The nanobody in this case covered a patch of a Mycobacteriales phosphodiesterase made of short strand segments and the loops around them. The patch offered methionine side chains and other nonpolar surface, exposed backbone available for hydrogen bonding, and a rim of polar and charged residues. All structures and outcomes described here were computed, and none was checked by experiment.

Target sequence: MSDKTTGQARPLIGYVTHEIAPQITPAPIGRAWMSEMRQGWPHRCLPMLIANQSGWEVRNRNAFTATWMGGDDRTNLMIAPDTRESGQFLPSSHFGYGILTWHLPMLFRTPPGYNLLVRGPANHPKDAISPLEGIVETDWSSSSFSMNWKFTREFMPVRFEVDEPICMIVPQRRAELEEFAPELRPIESDEELHRKHEFFLGSRGALGREQEAADGATGERVPWQGDYTRGRHSDGESGADDHQTRRRLRPFAAPQPEHRD

Starting nanobody: QVQLQESGGGLVQAGGSLRLSCTTSGLTSGFSFLSWFRQAPGEEREFVGAISRKSGKTDYADSVKGRFTISRDNAKNTFYLQMNSLKTEDTAVYYCAAQKQDYGYYPYTKVYWGQGTQVTVSS

The predicted pose of the binder on its target:
């Protein structure tokens, strides 16, 4: 039986390899840009909210501005720290090619058979630079932990603030993707699904007409389909019993000293 | 021991010119940029411009583009900031800095700073 029958949580352990640890926390549900949008529209997209919360974020320690001057050479990446310098733990131009690298003082362990996806923060758009991602077999690997971002524009300064998220870690079961047998089928091959989808399309069409009729003048009326958020089909039938409207990831516990009598 | 020393600061009238020098010692072949920053009284230190060691490519803050030019003399381990068409807003302490990657167990970018030289632009 799986861990569910015992009720025991699966360990995710971060080993701090330096005197000062980076900040790592469950990813928050909101984003500043989502709150800045008119009427907070992005906060109504449950799939984005779930994705926002689906990992732990490592945060930038030292504010700096970085500029890529083009080309492949490692020396073409300028890093200018803030005047409130902490001095240490600035990222480096380790690979060249406009790649900015944080070498983090952490080593992670996952349970046997679990990998760690290392990616950029979810729904964190940033101009002129994009995060790269990797998958590490953290149940056995002793390799150092690093996070890479690739510049996409030359001579455009990019600012990283203190506490800005720079990466997101997500445990994943090894080889789980290979267990899937993907298949393409016409929608008509499943009569019930076809019917429910046509119901959905009709409901969306009606909402679109309501939006046009309202002209949006008041801003108070924002029609949208809330069925997915409520865990329901458009016809009112229930979806999954374990439908999620939020994630509740556990924070990393502080290190505990060994205890004896 | 890495050391950077600025020189050439002073008093100049608006519209005038001044050339700052930064002499470096103790830098190995591993540094990547030489940069100028400035700090006016009561303000944060701000980026002025930088030159890549290897390529000679330069970048400048918008406030000084077209007026300031960075150059270097590799034989003398010295780099320069030529400041033309000076304005009273250019009054500040000017710092040179060198960027070097530390390749130890914990690779990171290290920035070394000079002591600064005062530039005063009078009207």
């Amino acid at each position: 039986m799986s861990d569910k029958t015992t009720g025991q949580a699966r360990p995710l352990i971060g080993y701090v390899t330096h005197e000062i640890a980076p900040q790592i926390t469950p990813a928050p549900i909101g984003r500043a840009w989502m709150s800045e949008m008119r009427q907070g529209w992005p906060h109504r997209c449950l799939p984005m909210l779930i994705a926002n919360q689906s990992g732990w974020e490592v945060r930038n320690r030292n504010a700096f501005t970085a500029t890529w001057m083009g080309g492949d050479d490692r020396t073409n990446l300028m890093i200018a720290p803030d005047t409130r310098e902490s001095g240490q733990f600035l990222p480096s131009s380790h690979f060249g090619y406009g790649i900015l690298t944080w070498h983090l003082p952490m080593l992670f362990r996952t349970p046997p058979g679990y990998n760690l996806l290392v990616r950029g923060p979810a729904n964190h758009p940033k101009d002129a630079i994009s995060p790269l991602e990797g998958i590490v077999e953290t149940d056995w690997s002793s390799s150092s932990f690093s996070m890479n971002w690739k510049f996409t524009r030359e001579f455009m300064p990019v600012r990283f603030e203190v506490d800005e998220p720079i990466c997101m870690i997500v445990p994943q079961r090894r080889a789980e993707l290979e267990e899937f047998a993907p298949e393409l089928r016409p929608i008509e091959s499943d009569e019930e699904l076809h019917r429910k989808h046509e119901f959905f399309l009709g409901s969306r069409g009606a909402l679109g007409r309501e939006q046009e009729a309202a002209d949006g003048a008041t801003g108070e009326r924002v029609p949208w389909q809330g069925d997915y958020t409520r865990g329901r089909h458009s016809d009112g039938e229930s979806g999954a019993d374990d439908h999620q409207t939020r994630r509740r990831l556990r924070p990393f516990a502080a290190p505990q000293p060994e205890h004896r009598d | 021991q890495v050391q950077l020393q600025e020189s050439g600061g002073g008093l100049v009238q608006a519209g005038g010119s001044l050339r700052l020098s930064c002499t470096t010692s103790g830098l190995t072949s591993g540094f990547s940029f030489l940069s100028w920053f400035r700090q006016a009284p009561g303000e944060e230190r701000e980026f002025v411009g930088a030159i890549s060691r290897k390529s000679g490519k330069t970048d400048y803050a918008d406030s000084v583009k077209g007026r300031f030019t960075i150059s270097r003399d590799n034989a003398k381990n010295t780099f320069y900031l030529q400041m033309n068409s000076l304005k009273t807003e250019d009054t500040a302490v000017y710092y040179c800095a060198a960027q070097k990657q530390d390749y130890g167990y914990y690779p990171y970018t290290k920035v070394y700073w000079g002591q600064g030289t005062q530039v005063t632009v009078s009207s």

Residues are numbered sequentially along each chain, without an antibody numbering scheme. Each mutant was built on the incumbent, the best design up to that point, and compared with it.

## Mutant 1: F33I

F33I, in CDR1, came out ahead in the prediction. The binder's Phe33 had spread across target Met69, Thr75, Asn76, Leu77 and Met78, whereas isoleucine rested on just the methionines. Binder Ser52 gained a hydrogen bond to the backbone of target Thr75, and binder Arg45 to the backbone of target Pro81 and Asp82, although binder Lys57 lost its bond to Met69. The smaller side chain may have let its neighbours settle closer while preserving the nonpolar contact. F33I was carried forward.

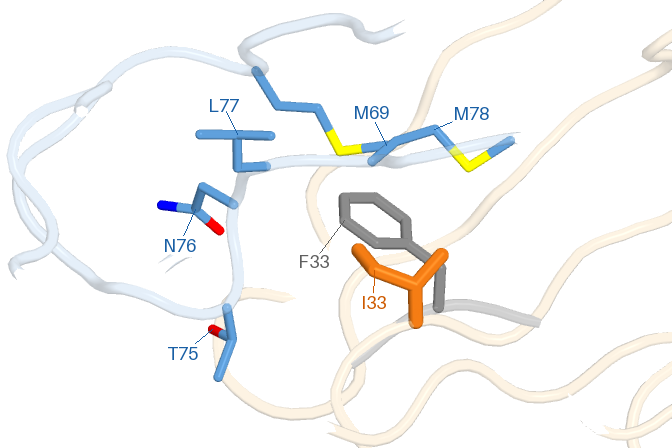
F33I beside target Met69, Thr75, Asn76, Leu77 and Met78, with the old side chain in gray, the new one in orange and target residues in blue. Dashes in these pictures mark polar contacts in a single prediction; the text follows the consensus of the predictions, so the two can differ.

## Mutant 2: Y103E

Y103E, in CDR3, left the ranking about the same. Tyrosine had hydrogen-bonded to target Arg74, and glutamate, despite its complementary charge, found no lasting partner. The tyrosine's bond therefore seemed to contribute little. The incumbent stood.

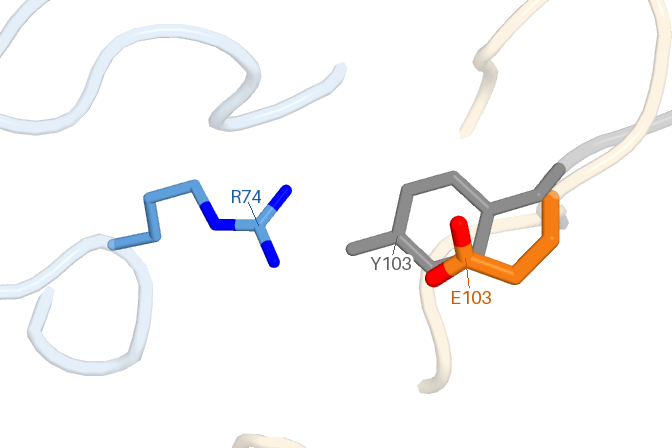
Y103E with target Arg74.

## Mutant 3: K57R

The predicted effect of K57R, in CDR2, was neutral. Lysine had lain against target Met69. Arginine kept that contact, hydrogen-bonded to the Met69 backbone and reached target Gly70, but these additions brought no clear advantage, and the edit was set aside.

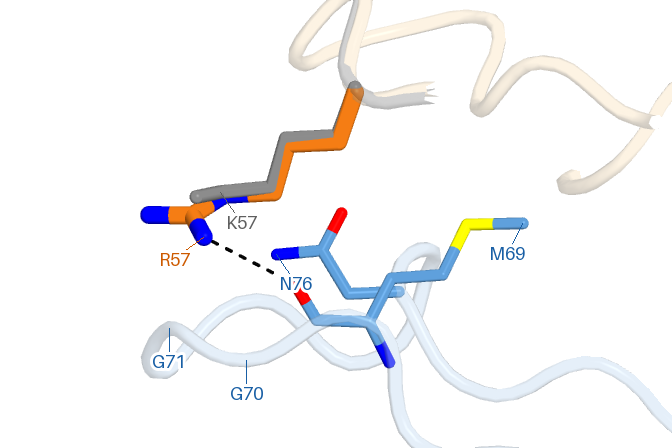
K57R near target Met69, Gly70, Gly71 and Asn76.

## Mutant 4: Y108L

Y108L, in CDR3, underperformed in silico by a wide margin and was discarded. Tyrosine had only grazed target Gly87, Leu90, Pro91 and Ser92, and leucine was similarly loose against Phe89, Ser92 and His103. Binder Tyr103 gained contact with target Arg74. These small shifts did not explain so large a loss.

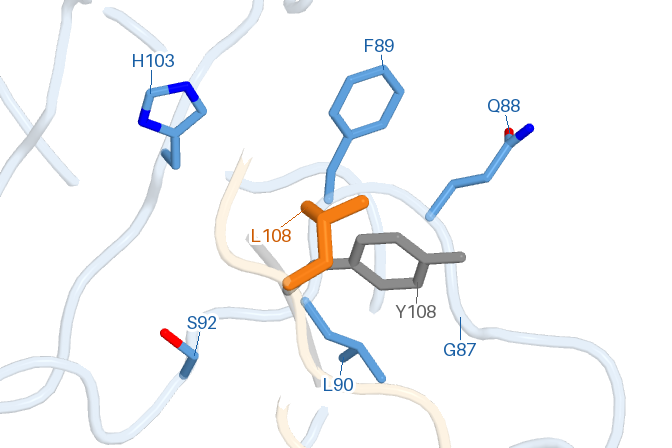
Y108L near target Gly87, Gln88, Phe89, Leu90, Ser92 and His103.

## Mutant 5: Y108T

Y108T was predicted to improve binding. In place of the tyrosine's glancing contacts, threonine made a hydrogen bond to the backbone of target Leu90, and binder Tyr106 gained contact with target Leu104. A short side chain with a hydroxyl apparently suited this loop, since leucine has no such group and tyrosine holds its own much farther out. The incumbent now carried F33I+Y108T.

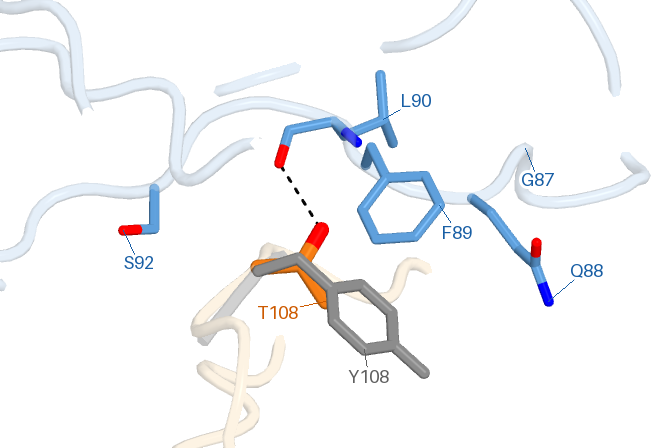
Y108T near target Gly87, Gln88, Phe89, Leu90 and Ser92.

## Mutant 6: S52R

S52R, in CDR2, ranked worse and was dropped. Serine had hydrogen-bonded to target Asn76 and to both the backbone and side chain of Thr75. Arginine retained all but the bond to the Thr75 side chain. The binder's framework gained some contacts, but its Ser32 lost touch with target Thr75, and its Lys54 no longer lay against target Asp73. The bulky arginine may have disturbed the fit around this target loop.

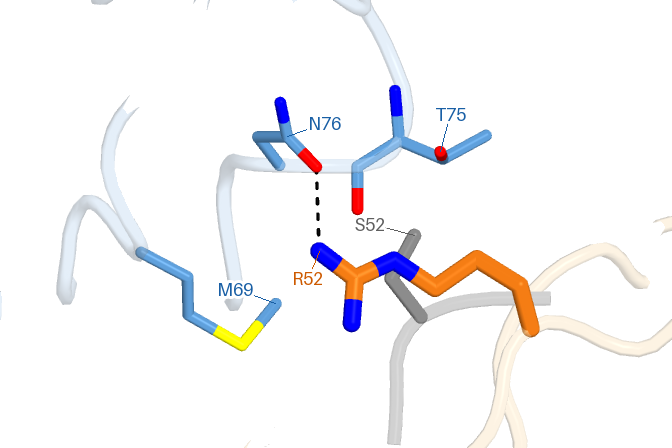
S52R with target Met69, Thr75 and Asn76.

## Mutant 7: K57R

K57R, now tested alongside Thr108, again ranked about level with the incumbent. Arginine kept the lysine's contact with target Met69 and added a hydrogen bond to its backbone. The two long, basic side chains appeared interchangeable, and lysine stayed.

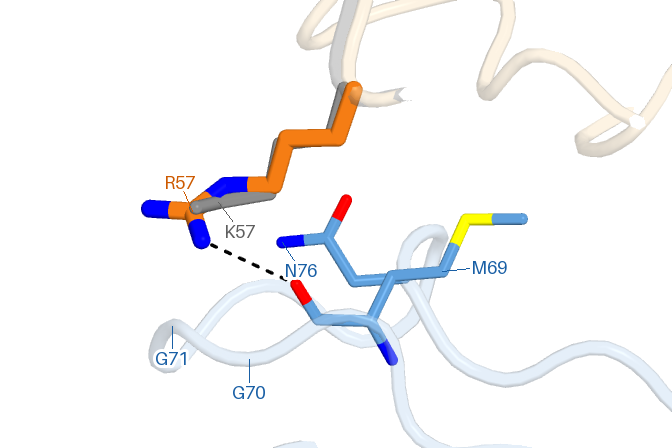
K57R beside target Met69, Gly70, Gly71 and Asn76.

## Mutant 8: K110N

For K110N, in CDR3, the predicted effect was negative. Lysine had merely brushed target Ser86, and asparagine made no consistent contact. Nearby, binder Tyr106 left target Leu104, gaining contact with His18 and a hydrogen bond to the Thr17 backbone. The cost may have been indirect, arising from the shape of CDR3 or the lost positive charge. Lys110 was retained.

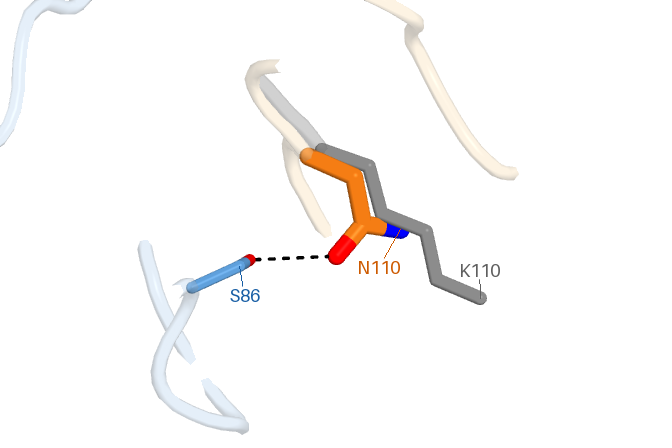
K110N with target Ser86.

## Mutant 9: D59E

D59E, in CDR2, came out far behind in the prediction and was rejected. Aspartate had rested against target Phe155, while glutamate, one methylene longer, lay against Met69 instead. Binder Ser52 lost its hydrogen bond to the Thr75 backbone, and binder Glu44 came near the like charge of target Asp82. New contacts from binder Lys57 and Tyr106 did not compensate. Because the charge was unchanged, side-chain length was the likely problem.

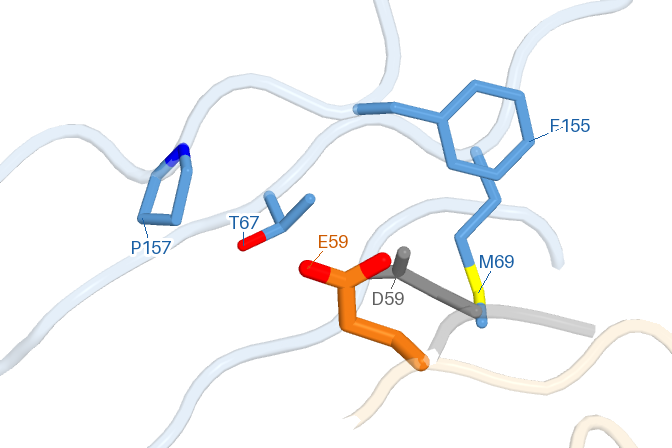
D59E among target Thr67, Met69, Phe155 and Pro157.

## Mutant 10: Q101N

Q101N, in CDR3, made no appreciable difference in silico. Glutamine had touched target Ser92 and hydrogen-bonded to the Ser93 backbone, whereas the shorter asparagine only skimmed Ser93. Gains elsewhere, including binder Gln99 against target Ile79 and binder Tyr106 against target His18, may have offset that loss. The incumbent was unchanged.

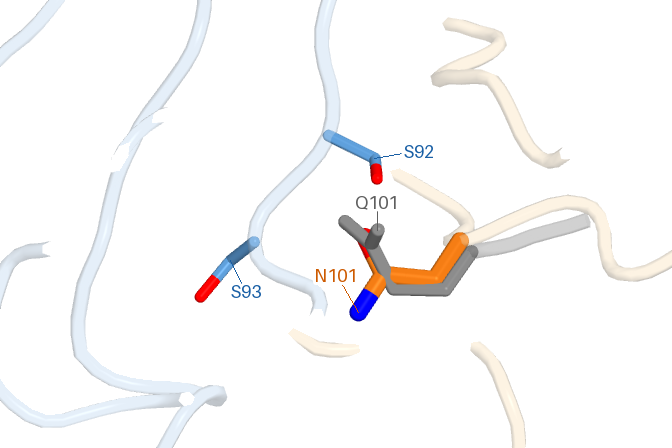
Q101N with target Ser92 and Ser93.

## Mutant 11: I33L+R53W+S55D+T108Y

I33L+R53W+S55D+T108Y ranked far worse and was not kept. No reliable bound arrangement emerged, so only the old contacts could be read. In the incumbent, Ile33 had covered target Met69 and Met78, Ser55 had hydrogen-bonded to target Asn76, and Thr108 to the Leu90 backbone. Binder Arg53 had no regular partner. The mutant thus altered several engaged positions at once, and no single edit could be blamed.

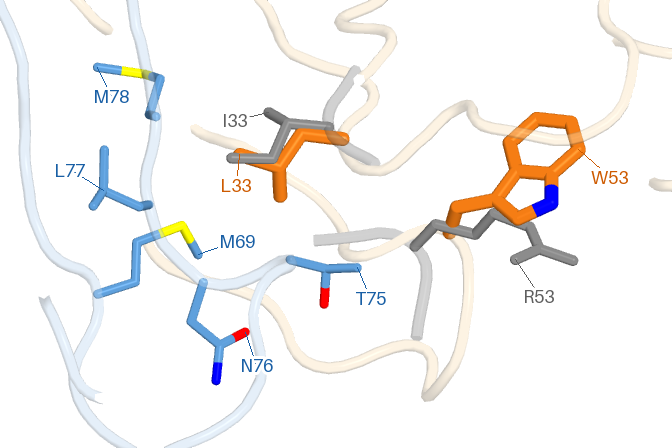
The I33L and R53W edits near target Met69, Thr75, Asn76, Leu77 and Met78.

## Mutant 12: I33A+S55D+T108Y+K110R

I33A+S55D+T108Y+K110R was predicted to impair binding severely, and the incumbent remained. This complex also could not be modelled with confidence. Alanine removed most of the side chain that had met the target's methionines, and arginine replaced a lysine that scarcely reached target Ser86. S55D and T108Y were shared with the previous mutant, which made them suspects, though their effects could not be separated from the rest.

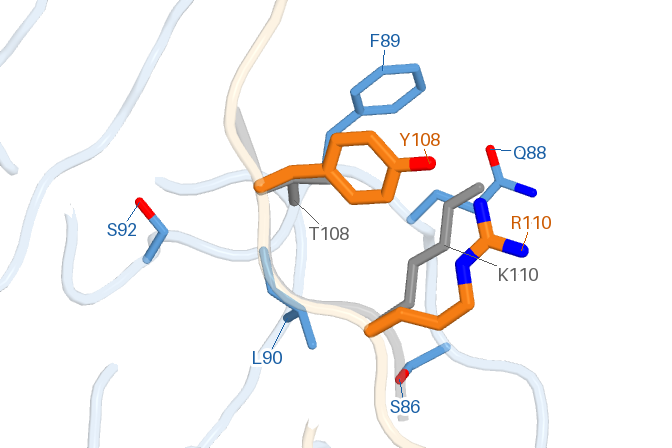
The T108Y and K110R edits near target Ser86, Gln88, Phe89, Leu90 and Ser92.

## Mutant 13: I33P

I33P underperformed in silico, so Ile33 stayed. Proline still touched target Met69 and Met78, and binder Ser35 and Phe37 also met Met78, but binder Lys54 lost contact with target Thr75. The contacts gave no clear explanation. Proline restricts the backbone and lacks an amide hydrogen, which may have strained CDR1.

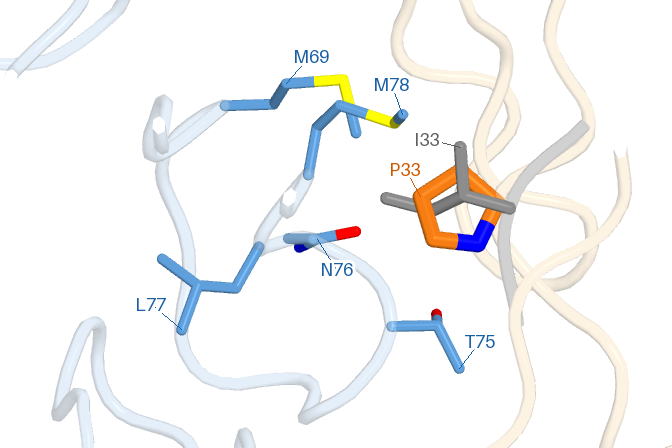
I33P beside target Met69, Thr75, Asn76, Leu77 and Met78.

## Mutant 14: K57R+Q101N+Y103E+Y105E

K57R+Q101N+Y103E+Y105E outperformed the incumbent in silico. Glu103 formed a salt bridge with target Arg74, which the tyrosine had only grazed, and a hydrogen bond to target His94. Asn101 gave up the glutamine's contacts with target Ser92 and Ser93 and bonded to the Arg74 backbone. Arg57 added its bond to the Met69 backbone, while neither tyrosine nor glutamate at binder position 105 engaged the target. Binder Pro107 also reached His94.

Three of these edits had been neutral singly, and Y105E was never tested alone. The new network around Arg74 suggested cooperation within CDR3, but no edit could be given the credit. All four were carried forward.

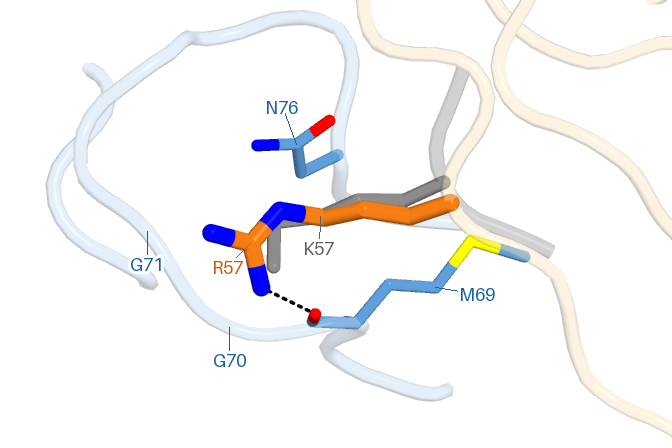
The K57R edit with target Met69, Gly70, Gly71 and Asn76.

## Mutant 15: A50V+S55G+P107R+T109R

A50V+S55G+P107R+T109R fell far behind in the prediction and was discarded. It yielded no dependable model of the complex. In the incumbent, Ala50 had sat at the edge of target Met69 and Met78, and Ser55 had bonded to Asn76. Pro107 had lain against target His94 and His103, while Thr109 touched Ile79 and bonded to the Pro91 backbone. Long, charged arginines could have crowded these CDR3 sites, but the loss of the Ser55 hydroxyl or the added bulk of valine may also have mattered.

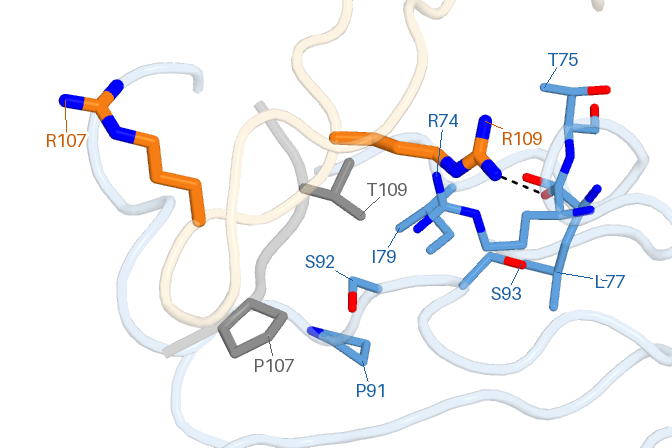
The T109R and P107R edits near target Arg74, Thr75, Leu77, Ile79, Pro91, Ser92 and Ser93.

## The resulting design and its interface

The best design overall was mutant 14, which differed from the start by F33I+K57R+Q101N+Y103E+Y105E+Y108T. It ranked far better than the starting nanobody, and its interface was predicted with confidence.

Final nanobody: QVQLQESGGGLVQAGGSLRLSCTTSGLTSGFSILSWFRQAPGEEREFVGAISRKSGRTDYADSVKGRFTISRDNAKNTFYLQMNSLKTEDTAVYYCAAQKNDEGEYPTTKVYWGQGTQVTVSS

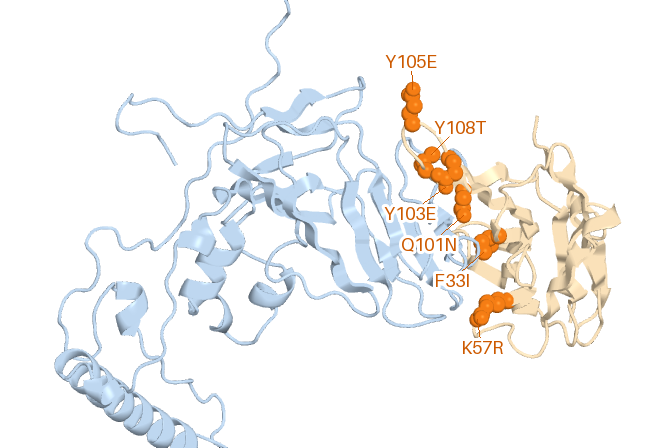
The whole final complex, with the target in pale blue, the binder in pale orange and the side chains that differ from the start as orange spheres.

The predictions favored a nonpolar centre over target Met69 and Met78, with isoleucine at binder position 33 preferred to phenylalanine or proline. Binder Phe37, Phe47 and Gln99 covered the target's Leu77 to Ala80 stretch, and Tyr106 spanned target His18, Phe89, Leu104 and Pro105, although none of these was varied.

Around that centre, the predictions favored short polar side chains: serine at binder position 52 for target Thr75 and Asn76, aspartate at 59 beside Phe155, and threonine at 108 for the Leu90 backbone. At the rim, binder Lys54 paired with target Asp73, and either lysine or arginine served at 57. Asn101 and Glu103 engaged target Arg74, but were favored only as part of a combination.

The substitutions to avoid, by the same predictions, were arginine at 52, glutamate at 59, leucine at 108 and asparagine at 110. Binder Ser55, Pro107 and Thr109 were changed only in combinations that ranked far worse, so keeping them was the cautious reading.